Substitutions in a nanobody against a flavin reductase-like protein

The target is a flavin reductase-like domain-containing protein from Planctomycetota, possibly just one domain of it: MFRRVRQGLFGRSCSVSDSDFQKSSSEVIGSILGRIPSGLFVITWQEQAVDKTMLTSWLMQAGFNPPSISIAVGDGRRFLSAVGSGNFRFVINVLSENQRSLLGKFGKPPARDDEPFSGLDIRRSPCGAGILRDSVGWMECRARPAFLPAATEQSNGDHAIVVADVLAAERSSEGTPIVHLRKSGLHY

The starting nanobody is: QVQLVESGGGLVQAGGSLRLSCAASGRLFSIIAMGWFRQAPGKEREFVAVVMVSDGVTDYAHSVKGRFTISRDNAKNTVYLQMNSLKPEDTAVYYCAVLQEDPHEGIEMYWGQGTQVTVSS

The site spans a helical stretch around target residues R100 to G107, strand residues including L40, L55 and T56, and loops that include R77 and the tail from H180 to Y188. Both chains are numbered sequentially, with no antibody scheme. All structures and binding effects here are computed, not measured. Each round modifies the parent, meaning the best design so far.

Round 1. L99V shortens a CDR3 side chain. The starting nanobody has no reliably modelled pose, so L99 has no contacts to describe. The predicted effect is weaker binding. The variant has no clear pose either, leaving the cause open, and the parent stays.

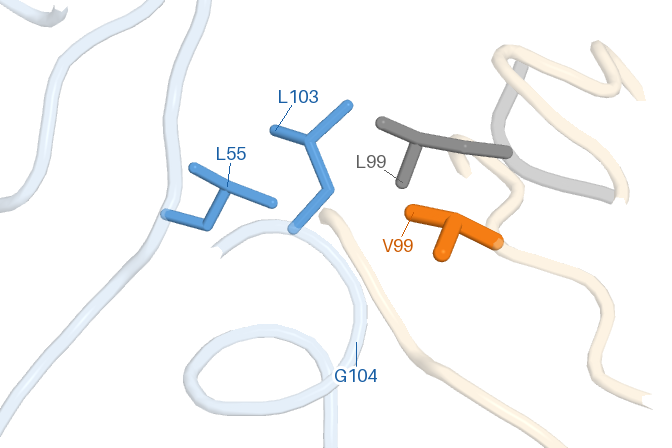
L99V near target L55, L103 and G104, with the old side chain gray, the new one orange and target residues blue. These views use one predicted model apiece and draw its polar contacts as dashes; the text counts only contacts that most of the models share.

Round 2. M52F/S54D/V57I changes CDR2, again with no known contacts to start from. The way I see it, this is a predicted loss for binding. The pose remains unresolved, so I can't blame any one substitution, and none is kept.

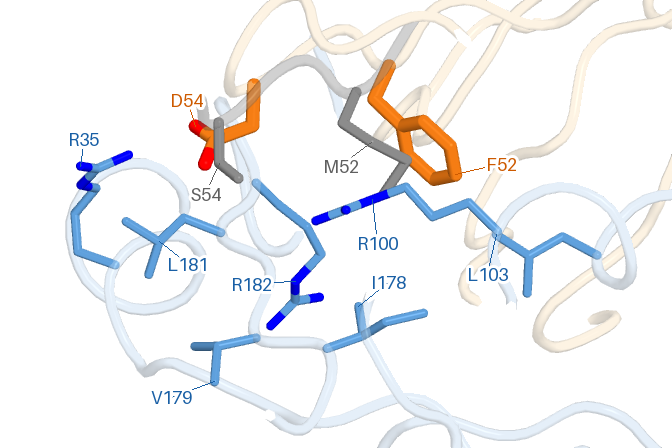
M52F and S54D near target R35, R100, L103, L181 and R182.

Round 3. H104K/M109S replaces two CDR3 residues in the same unplaced nanobody. In this variant, the predicted hold on the target is far stronger, and it becomes the parent. A defined pose appears. Binder K104 only grazes target G74 and D75, while binder S109 packs against target G104 and G107, hydrogen-bonds to the backbone of G104 and K108, and pairs backbone to backbone with G107. Glycines leave a helix backbone exposed, which plausibly suits a small hydroxyl, though this round can't divide the credit.

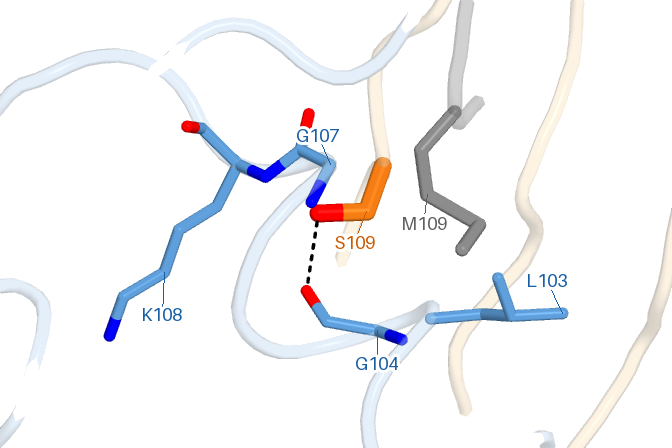
M109S near target L103, G104, G107 and K108.

Round 4. L99F enlarges a leucine that now packs against target L55 and L103. Our model estimates that it greatly diminishes binding, and it is dropped. The pose is lost, perhaps because the ring doesn't fit between those leucines. Valine also fared worse on the starting design, so leucine may be about the right size.

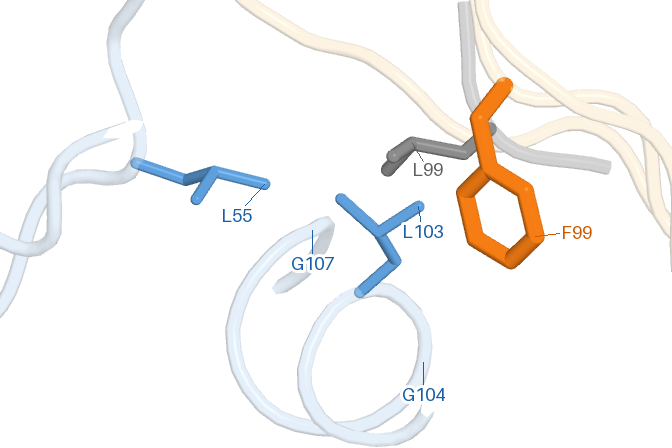
L99F near target L55, L103, G104 and G107.

Round 5. S109L replaces the serine bonded to the backbone of target G104 and K108. The computed verdict is strongly detrimental, so serine stays. Leucine still packs there and keeps the backbone pairing with target G107, but the hydroxyl's hydrogen bonds vanish and binder W111 loses touch with target G104. I infer that nonpolar packing can't replace those bonds.

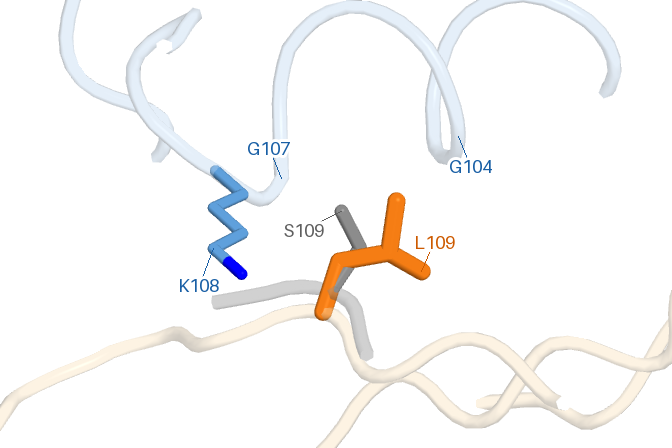
S109L near target G104, G107 and K108.

Round 6. In V50F/P103V/E105M, binder V50 starts out against target R100, P103 brushes target D158, H159 and Y188, and the backbone of E105 bonds to target R77. The predicted effect is much weaker binding, and the set is discarded. No reliable pose remains. Crowding at 50 or a less rigid CDR3 could be responsible, but neither is isolated.

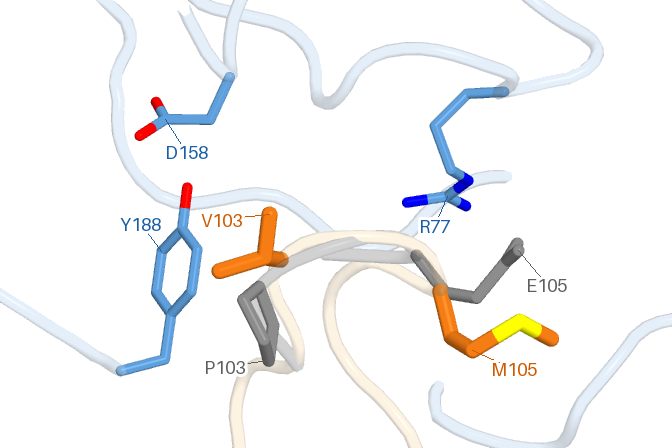
P103V and E105M near target R77, D158 and Y188.

Round 7. S30Y/D102N/I107V alters binder S30, which rests on target R182 and Y188, D102, which has no steady partner, and I107, which lies on target L55, T56 and S57. I read this as a predicted loss, so the parent stands. Y30 keeps only R182, N102 grazes target H159, and V107 retains isoleucine's partners. Binder S54 gains a bond to the target L181 backbone, while S109 stops packing on target G104. The lost packing may outweigh the gains.

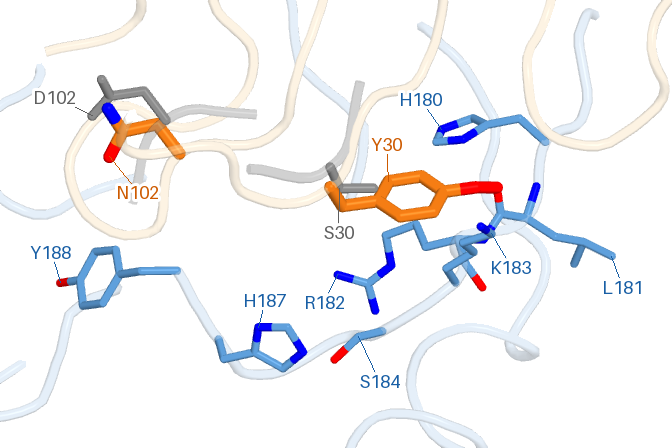
S30Y and D102N near target H180 to S184, H187 and Y188.

Round 8. K104H/E105L/S109M changes the lysine grazing target G74 and D75, the glutamate whose backbone bonds to target R77, and the serine on the target helix. The modelled hold is far weaker, and nothing is kept. The pose disappears, which fits with undoing both round 3 substitutions, although E105L may contribute.

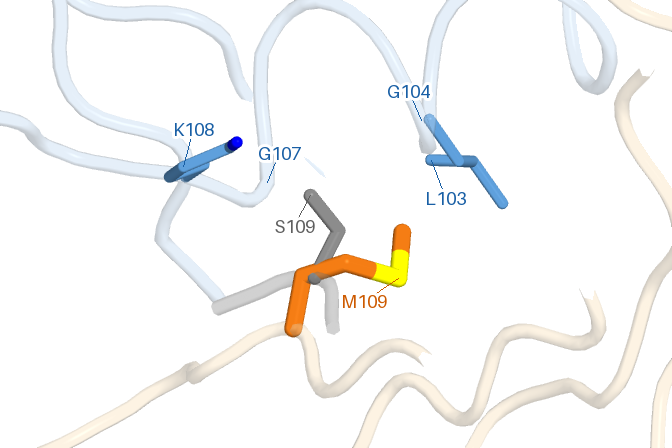
S109M near target L103, G104, G107 and K108.

Round 9. I31V trims a CDR1 residue that only skims target Y188. Our model estimates essentially no change in binding, so isoleucine remains. Valine has no steady contact, and binder S109 loses its packing on target G104. Position 31 seems peripheral, and that packing alone is apparently not decisive.

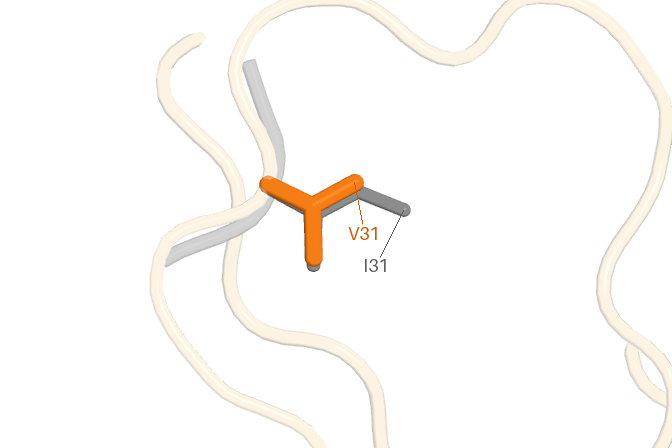
I31V, with no target residue close enough to draw.

Round 10. S30V/I32S/S109T changes the binder residues touching target R182 and Y188, target H180, and the G104 to K108 backbone, respectively. The predicted verdict is very detrimental, and the parent is retained. The model no longer settles on a pose. Threonine keeps a hydroxyl, but its methyl might crowd the helix. The CDR1 substitutions could equally be the cause.

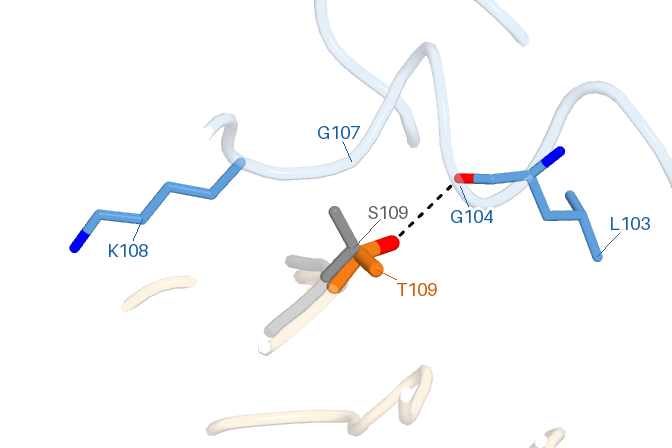
S109T near target L103, G104, G107 and K108.

Round 11. E105D shortens the residue whose backbone bonds to target R77. The predicted effect is that binding gets neither stronger nor weaker, and the parent stays. Aspartate preserves both the charge and that bond, which needs no particular side chain.

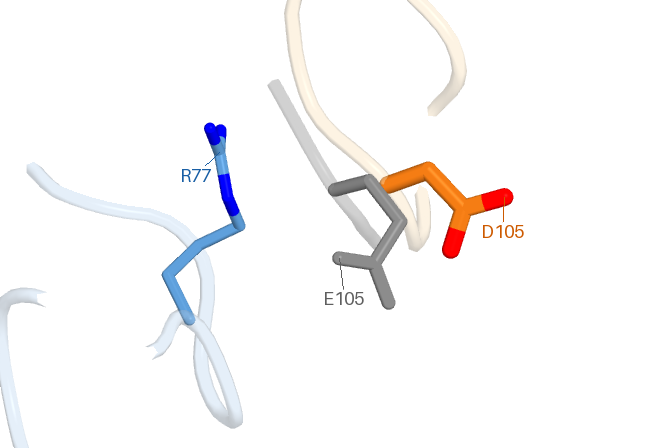
E105D near target R77.

Round 12. S30N/P103K/S109F replaces the serine on target R182 and Y188, the proline grazing target D158, H159 and Y188, and the serine on the helix. I see a large predicted loss, so none carries forward. There is no dependable pose. Given round 5, I suspect the bulky, nonpolar F109, without being able to clear the others.

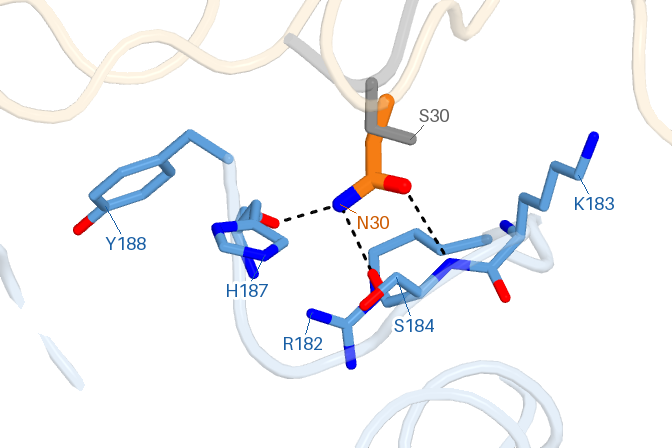
S30N near target R182, K183, S184, H187 and Y188.

Round 13. S30N/I107A/E108Q changes binder S30, on target R182 and Y188, I107, on target L55 to S57, and E108, just touching target G107. The variant's predicted hold is weaker, and it is set aside. N30 adds hydrogen bonds to the backbone of target K183, H187 and Y188, and Q108 brushes target G107 to P110. However, A107 reaches only L55, and binder E44 loses its bond to target S118. Underfilling the strand surface may cost more than asparagine gains.

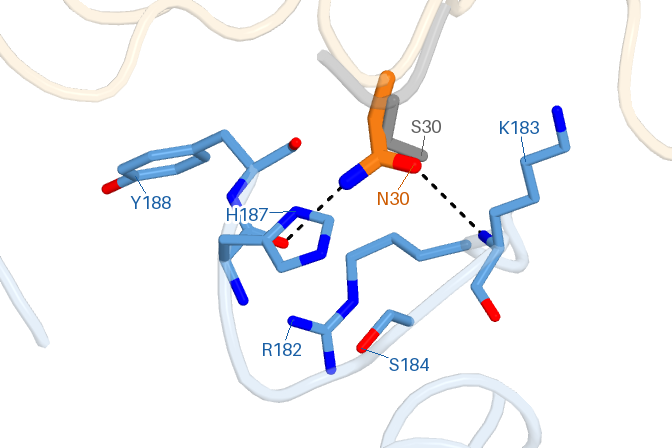
S30N near target R182 to S184, H187 and Y188.

Round 14. E105R reverses the charge of the residue backbone-bonded to target R77. Our model estimates that it boosts binding, making this the new parent. The same backbone bond persists, so the contacts don't explain the gain, and charge pairing with R77 would have suggested the opposite.

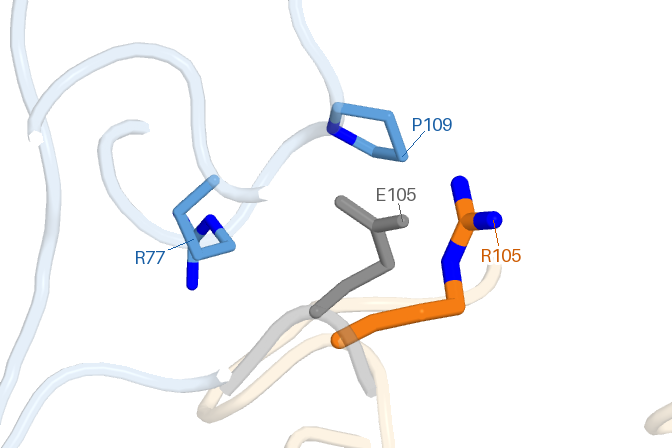
E105R near target R77 and P109.

Round 15. S30D puts an acid where the current parent packs against target R182. The computed verdict is inconsequential, and the parent is unchanged. Aspartate adds packing on target K183 and S184 and a bond to the S184 backbone. The cost of stripping water from a carboxylate may offset these contacts.

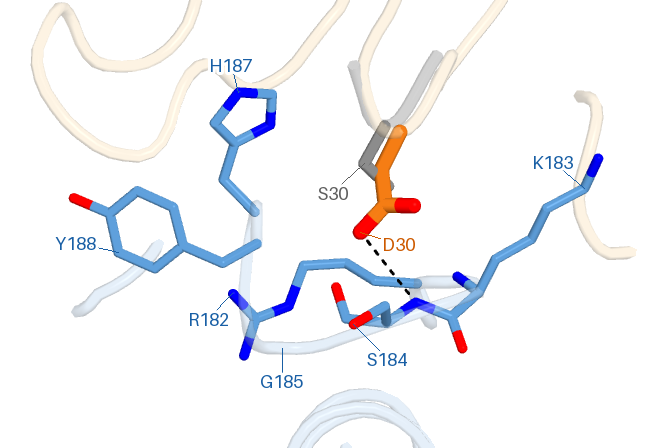
S30D near target R182 to G185, H187 and Y188.

Round 16. L28I/S30N/S54D changes binder L28, which has no steady contact, S30, on target R182, and S54, on target L181. The predicted effect is stronger binding, and all three join the parent. I28 still has no steady partner. N30 and D54 keep their packing and add bonds to the backbone of target S184 and L181, respectively, while binder W111 gains packing on target K108. Short polar side chains plausibly suit this loop's exposed backbone, though both substitutions also appeared in earlier losing sets.

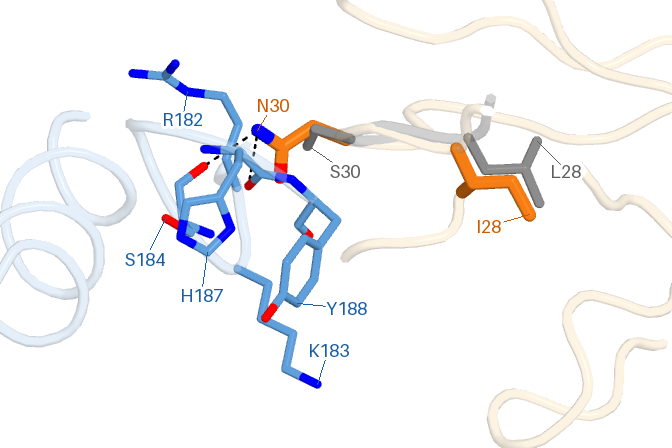
S30N and L28I near target R182, K183, S184, H187 and Y188.

Round 17. V50I/I107P/E108T alters binder V50, on target R100, I107, on target L55 to S57, and E108, grazing target G107. The way I see it, this is a predicted gain, and it becomes the parent. I50 stays on R100, P107 adds target L40 to the existing partners, and T108 packs on target P109. Binder D59 gains a salt bridge to R100, and N30 a bond to the target K183 backbone. Against that, binder E101 loses its packing on target W58 and its salt bridge to R182, W111 leaves target K108, and binder R45 sits near that like-charged lysine. Proline may fill the strand surface while stiffening CDR3, but the credit can't be assigned.

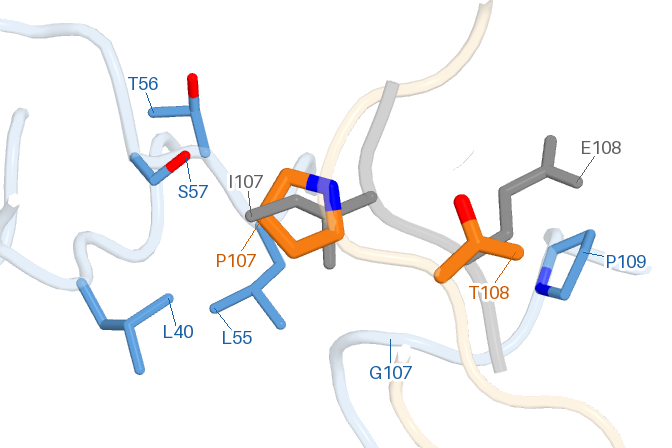
I107P and E108T near target L40, L55, T56, S57, G107 and P109.

The best design overall is the round 17 variant, carrying L28I/S30N/V50I/S54D/H104K/E105R/I107P/E108T/M109S. It has a confidently modelled interface and is predicted to bind far better than the start: QVQLVESGGGLVQAGGSLRLSCAASGRIFNIIAMGWFRQAPGKEREFVAIVMVDDGVTDYAHSVKGRFTISRDNAKNTVYLQMNSLKPEDTAVYYCAVLQEDPKRGPTSYWGQGTQVTVSS

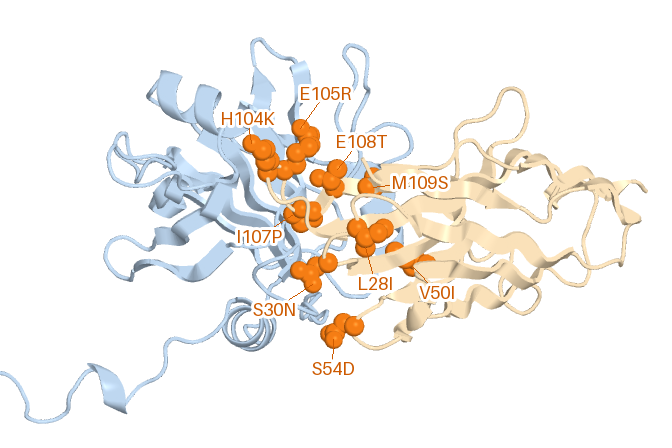
The final complex, with the target pale blue, the binder pale orange and side chains that differ from the start as orange spheres.

The predictions favor a CDR3 fitted closely to the target's helix and strands. The clearest preferences are serine at binder 109, bonding to the backbone around target G104 to K108, and leucine at 99, against target L55 and L103. Arginine is favored over the acids at 105, where it ends up packing on target R77 and P109 despite the like charge nearby.

With less certainty, because they arrived in groups, the predictions favor proline at 107 over target L40 and L55 to S57, threonine at 108 against target P109, isoleucine at 50 beside target R100, and N30 and D54 bonding to the target's L181 to S184 backbone. Binder F29, I32, M52 and D59 also contribute contacts. The predictions argue against bulky nonpolar residues at 109, valine or phenylalanine at 99, and probably alanine at 107. Extra contacts alone, as with S30D, need not improve predicted binding.